Redesigning a nanobody against a SiaC family protein

The target is a SiaC family regulatory phosphoprotein domain-containing protein from Bacteroidota: MEPLRIKSAIDTPEVSFDPGTLRFCISGISHPENAKEFYTKLLVWLDEFFEKNQDKQAEPITLDLNFRYINSTSYKYLREVLRKLTVFHKKGFNIQIVWQYQVEDEDLLEEGQILLSLPDIKLNHQFISYE

The starting nanobody, numbered sequentially along its chain: QVQLVESGGGLVQAGGSLKVSCAASGRTISRLNMAWFRQAPGKEREFVSGISYDGRKAYADSVKGRFTISRDNTKNTVSLQMDSLKPEDTAVYYCAATDGDDYVGFLVREYQYWGQGTQVTVSS

Predicted structure:
Amino acid sequence: MEPLRIKSAIDTPEVSFDPGTLRFCISGISHPENAKEFYTKLLVWLDEFFEKNQDKQAEPITLDLNFRYINSTSYKYLREVLRKLTVFHKKGFNIQIVWQYQVEDEDLLEEGQILLSLPDIKLNHQFISYE
Amino acid sequence: QVQLVESGGGLVQAGGSLKVSCAASGRTISRLNMAWFRQAPGKEREFVSGISYDGRKAYADSVKGRFTISRDNTKNTVSLQMDSLKPEDTAVYYCAATDGDDYVGFLVREYQYWGQGTQVTVSS
């Protein structure tokens, strides 16, 4: 299965979902003109990944979220990504979420805390600050 | 080609402090990203803190504000100062290294070189 690789642009984050390493990374600034179109690419790729990898892996699949900024529309679609992962977690896939944030960005930390505490998001997670 | 040796582990009471150190040989650490991981009995090895070759630091939230990572390229060492220790911090602490990148890795598989570990035990 081919990795999903989207280069960053002015208003869209970099995406690197690597099925070989099991690290799925979204990083940078998310303020796309068409958030539905952008995030649907991720959702479709994830559906294909889990269909082709029905063997539950011992190594965790890691969604690594390293935003510098995320707008409200992108946040809604990120919630859809996390809801999809919650479905597969309930099916026995080993999935973890890492929310990275700059240590000074307390607002971004709070956004991650709220999102990952939502009742429809049932995923192991950790927060990692960086300087 | 890089050997890592941890030291400074021991027994400490809750609320106490301890410093663990990692001495590298074979290569200078000036181009290496370095990290501390820990493994408690019955648990998987977890990221604690990392420092990139150019000095960017990262911390797991469970240790943020209590632990401080530092590097000393002249002594070829990386250290972890651990303050306000809790029984939950009890683990074998492992030093890890990989070729330098301005991204501080937090996954075990991102690190090429590993030390043997040093035991830290925090009594209640």

Every structure and binding change here is computed, not measured.

Does binding survive the nanobody change Lys57Thr intact? Prediction: no, it weakens. In CDR2, Lys57 rests against target Glu131, and their backbones share a hydrogen bond. Threonine keeps that bond and adds another, but gives up the packing and a positive charge beside an acidic residue, which may explain the loss. The starting design remains the current lead.

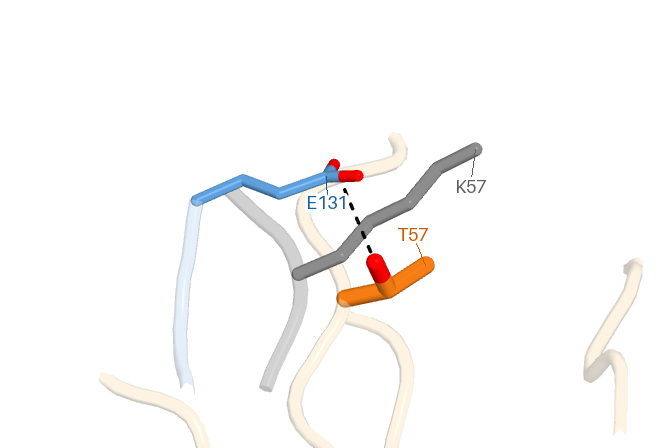
Lys57Thr beside target Glu131, with the old side chain gray, the new one orange and target residues blue. Each close-up shows one of several predicted models, with close polar atoms joined by dashes; only those that persist from model to model count as bonds in the text.

True or false: Lys57Thr/Phe106Val/Arg109Gly and the current lead are expected to bind about equally? Prediction: false, the candidate binds better. In CDR3, the smaller Val106 keeps phenylalanine's contacts with target Gln100 and Ile128 but drops Asp64 and Val98. Arg109's hydrogen bond to target Thr21 gives way to one from the Gly109 backbone to target Arg23, which nanobody Tyr103 leaves.

Thr57 adds hydrogen bonding to target Glu131, and framework residues Glu44 and Phe47 pick up contacts. Trimming bulky side chains may let the nanobody settle more snugly, though no single change can take the credit. All three carry forward.

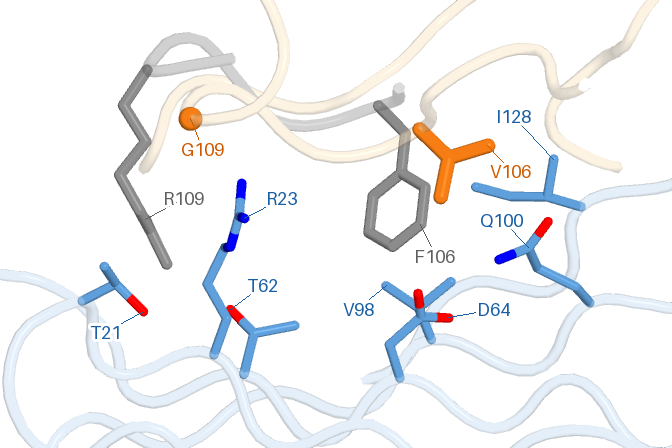
Phe106Val and Arg109Gly, with target residues including Thr21, Arg23, Gln100 and Ile128.

Does Tyr103Arg/Gly109Arg/Gln112Asp improve or worsen binding? Prediction: it worsens it greatly. In the lead's CDR3, Tyr103 now lies against target Gln100 and hydrogen-bonds to it, Gly109 bonds to target Arg23, and Gln112 has no lasting contact. The candidate cannot be placed reliably on the target, so its contacts offer no explanation.

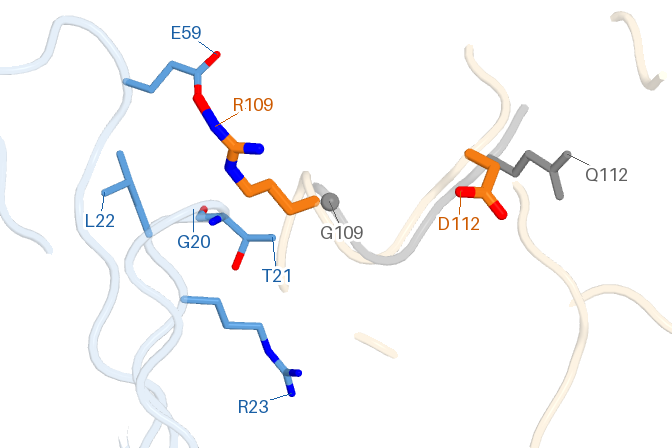
Gly109Arg and Gln112Asp, with target residues including Thr21, Arg23 and Glu59.

Does Ala58Pro/Gly109Phe sacrifice binding strength? Prediction: yes, a great deal. The lead's Ala58, in CDR2, sits against target Tyr130, between residues that pair with the target's backbone. Proline could distort that stretch, and phenylalanine could crowd target Arg23. With no dependable bound structure, both ideas are guesses.

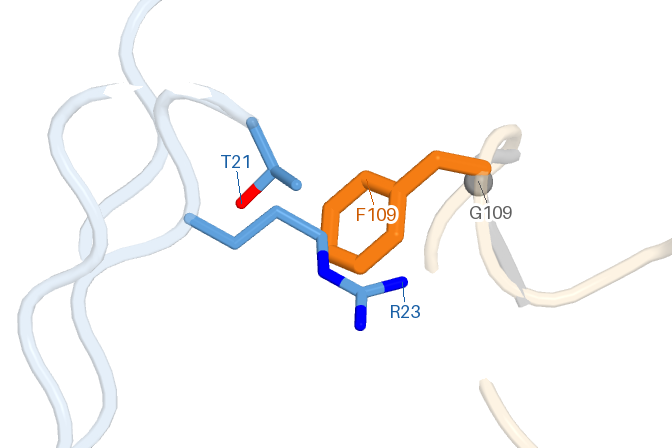
Gly109Phe overlaid on the lead's pose, near target Thr21 and Arg23.

Does binding come through Tyr59Leu/Tyr103Phe/Val106Ser intact? Prediction: no, it weakens sharply. Leu59 in CDR2 preserves the backbone bonds to target Ser129. However, Phe103 lacks tyrosine's hydroxyl and loses hold of target Gln100, while Ser106 only grazes the target's Val98, Gln100 and Ile128. A small polar side chain probably covers this partly greasy patch poorly, although the changes cannot be separated.

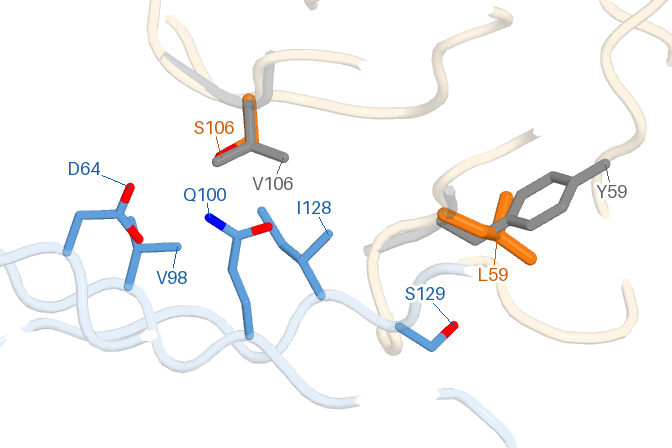
Tyr59Leu and Val106Ser, with target residues including Val98, Gln100, Ile128 and Ser129.

True or false: Arg56Tyr/Val106Met should bind about as well as the current lead? Prediction: false, it binds far worse. In the lead, CDR2's Arg56 only brushes target Glu131, while Val106 fits against target Gln100 and Ile128. No trustworthy complex emerges for the candidate. Flexible methionine may fit less neatly than valine, but the new tyrosine could equally be responsible.

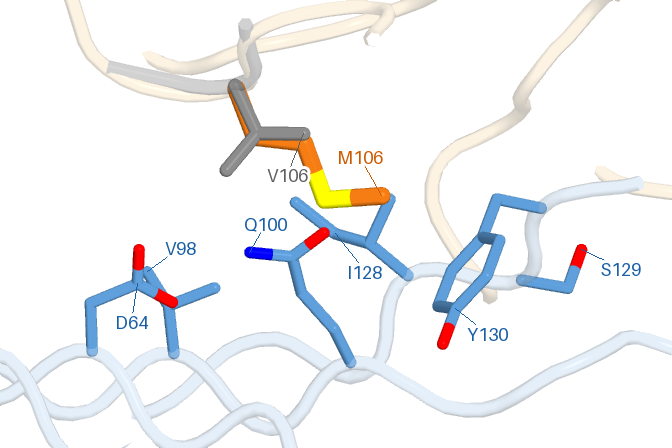
Val106Met overlaid on the lead's pose, near target Val98, Gln100 and Ile128.

Is binding better or worse with Thr57Arg/Ala58His/Gly109Asp? Prediction: much worse. The three original residues engage the target's Glu131, Tyr130 and Arg23, respectively. Arginine near glutamate and aspartate near arginine sound attractive, yet the candidate finds no convincing orientation. Every replacement is larger, so crowding is one possible cause.

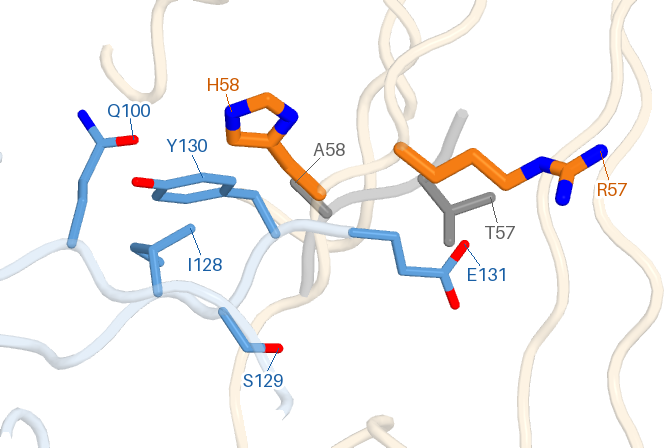
Thr57Arg and Ala58His, with target residues including Ser129, Tyr130 and Glu131.

Does Tyr59Glu/Gly109Asn/Glu110Thr cost binding strength? Prediction: no, strength is roughly preserved. Glu59 keeps the bonds to target Ser129, plausibly because they need only its backbone. Asn109 trades glycine's bond with target Arg23 for one to the target's Thr21 backbone, and Thr110 skims Arg23 as glutamate did. With no clear gain, the current lead stays.

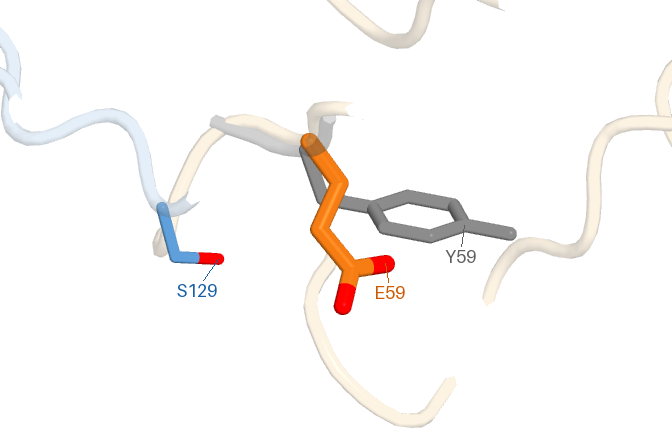
Tyr59Glu beside target Ser129.

Does binding survive Ala58Gly/Tyr103Arg/Gly109Arg intact? Prediction: no, it weakens. Without alanine's methyl group, Gly58 hardly reaches target Tyr130, and Arg103 loses tyrosine's hydrogen bond to target Gln100. Arg109 gains packing against the target's Thr21 and Arg23, and nanobody Glu110 forms a salt bridge with Arg23, but these additions apparently fail to cover the losses.

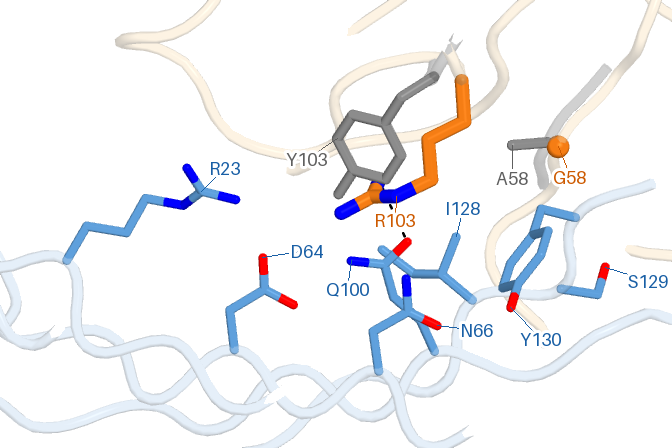
Tyr103Arg and Ala58Gly, with target residues including Asn66, Gln100 and Tyr130.

True or false: Ala58Leu/Tyr103Trp/Gly109Asp roughly matches the current lead in modelled binding? Prediction: false, it binds much worse. The changes enlarge residues that meet the target's Tyr130, Gln100 and Arg23. There may be too little room, although the candidate's placement is too uncertain to identify a clash.

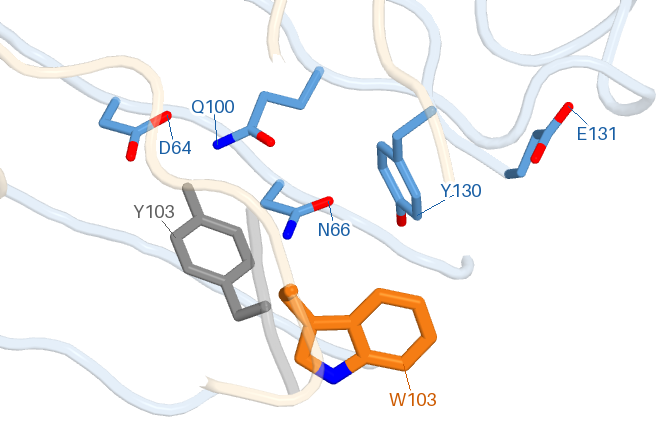
Tyr103Trp overlaid on the lead's pose, near target Asn66, Gln100 and Tyr130.

Can you tell whether Gly55Asp/Asp101Ser improves or worsens binding? Prediction: it improves it. Neither Gly55 in CDR2 nor Asp101 in CDR3 has a steady partner on the target. Afterwards, Asp55 just brushes target Glu131, Ser101 still has no partner, and nanobody Glu110 sits near the similarly charged target Asp64. These contacts do not explain the gain. The candidate becomes the current lead.

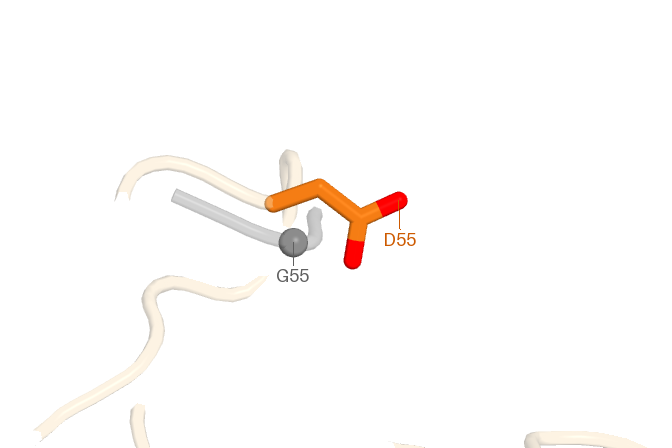
Gly55Asp, with no target residue close enough to draw.

Does Arg56Leu/Leu107Asp give up binding strength? Prediction: yes, by a wide margin. Arg56 is peripheral, but Leu107 in CDR3 nestles against the target's Arg23, Thr62 and Asp64. Aspartate would remove hydrophobic surface and put a negative charge near Asp64. That is a plausible cause, though the changes come together and yield no reliable bound structure.

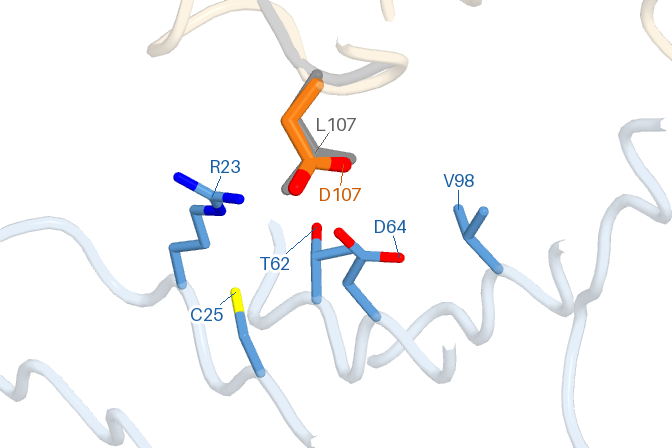
Leu107Asp overlaid on the lead's pose, near target Arg23, Thr62 and Asp64.

Does binding withstand Tyr103Arg alone? Prediction: yes, and it improves. In the current lead, Tyr103 no longer has a steady target contact, so there may be little to lose. Arg103 lies near target Arg23, a pairing of like charges that does not account for the gain. The earlier candidates containing it may have suffered from their other changes or their different parent design. Arg103 carries forward.

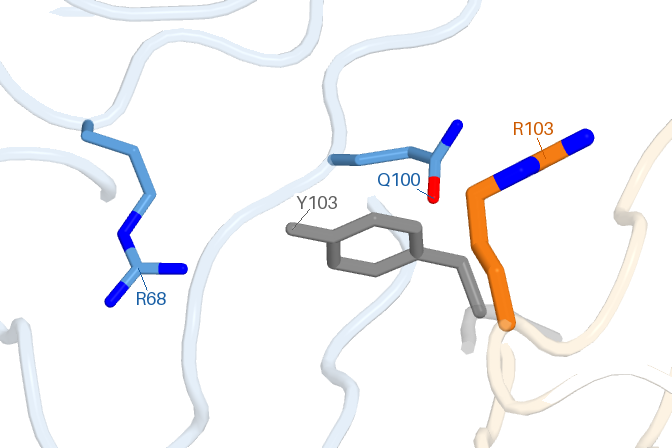
Tyr103Arg with target Arg68 and Gln100.

True or false: Arg56Lys/Gly105Lys/Gln112Ala and the current lead are expected to bind about equally? Prediction: true. Lys56 grazes target Glu131 as arginine does, and CDR3 positions 105 and 112 have no lasting contact before or after. Some contacts shift elsewhere, with framework Glu44 reaching target Gln96, but the lead is unchanged.

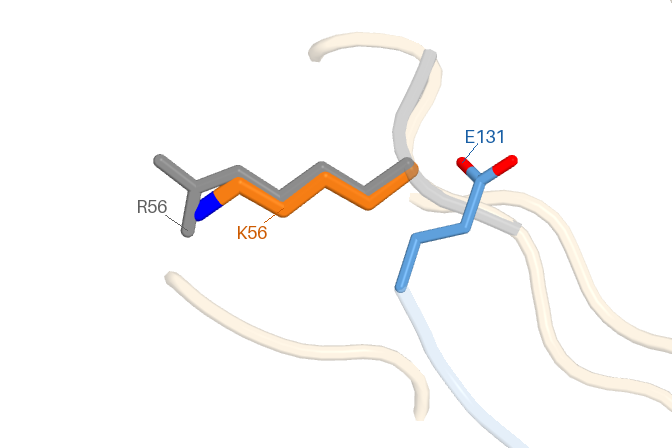
Arg56Lys beside target Glu131.

Does Arg56Lys by itself improve or worsen binding? Prediction: neither, it looks neutral. Both side chains are long and positive, and both make only glancing contact with target Glu131, so the target probably has little to distinguish. The lead keeps arginine.

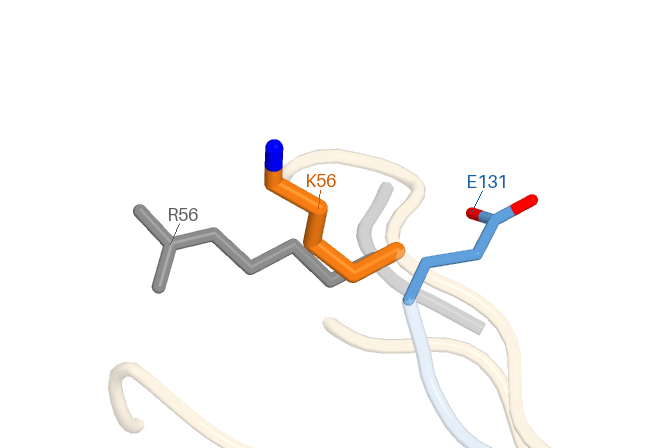
The single change Arg56Lys, near target Glu131.

Does Tyr53Ala sacrifice binding strength? Prediction: no, strength is about the same. Neither residue at this CDR2 position steadily touches the target, which probably makes the aromatic ring dispensable. The change is not carried forward.

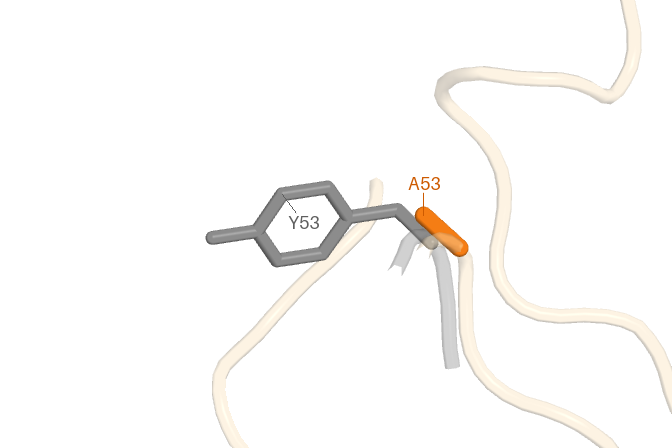
Tyr53Ala, with no target residue near enough to show.

The best design overall is Gly55Asp/Lys57Thr/Asp101Ser/Tyr103Arg/Phe106Val/Arg109Gly. It has a confidently modelled interface and is predicted to bind far better than the starting nanobody.

Its sequence is: QVQLVESGGGLVQAGGSLKVSCAASGRTISRLNMAWFRQAPGKEREFVSGISYDDRTAYADSVKGRFTISRDNTKNTVSLQMDSLKPEDTAVYYCAATDGSDRVGVLVGEYQYWGQGTQVTVSS

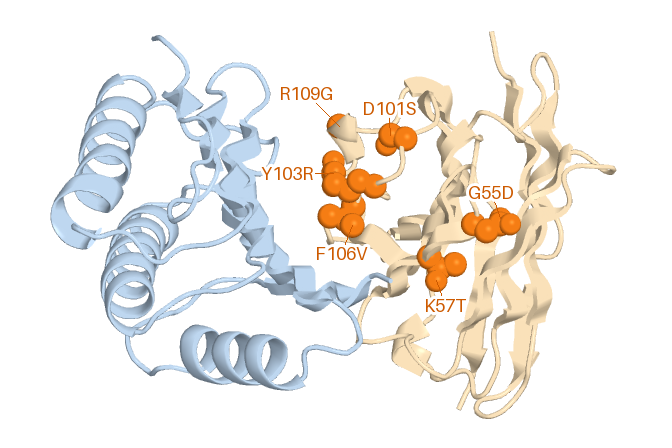
The final complex, with the target pale blue, the nanobody pale orange and the changed side chains as orange spheres.

So what does this target want? The predictions favor backbone pairing between nanobody positions 57, 59 and 61 and the target's Glu131, Ser129 and Phe127. The framework matters too: Asp61 bonds to target Tyr101, Phe47 covers target Ile128, and Glu44 meets target Pro60 and Asn94. Alanine looks safest at nanobody position 58, against target Tyr130. Every candidate replacing it fares worse, though always with other changes present.

In CDR3, the predictions favor compact hydrophobic valine at 106, facing target Gln100 and Ile128, and leucine at 107, facing target Arg23, Thr62 and Asp64. Glycine suits 109, with asparagine apparently tolerated. These preferences come from combined changes, as does the benefit of Asp55 with Ser101. Only Arg103 shows a gain in isolation, while Thr57 alone is a setback.

The predictions leave room for alanine at nanobody position 53 and lysine at 56. They caution against proline, glycine or bulk at 58, serine or methionine at 106, aspartate at 107, and large or acidic side chains at 109.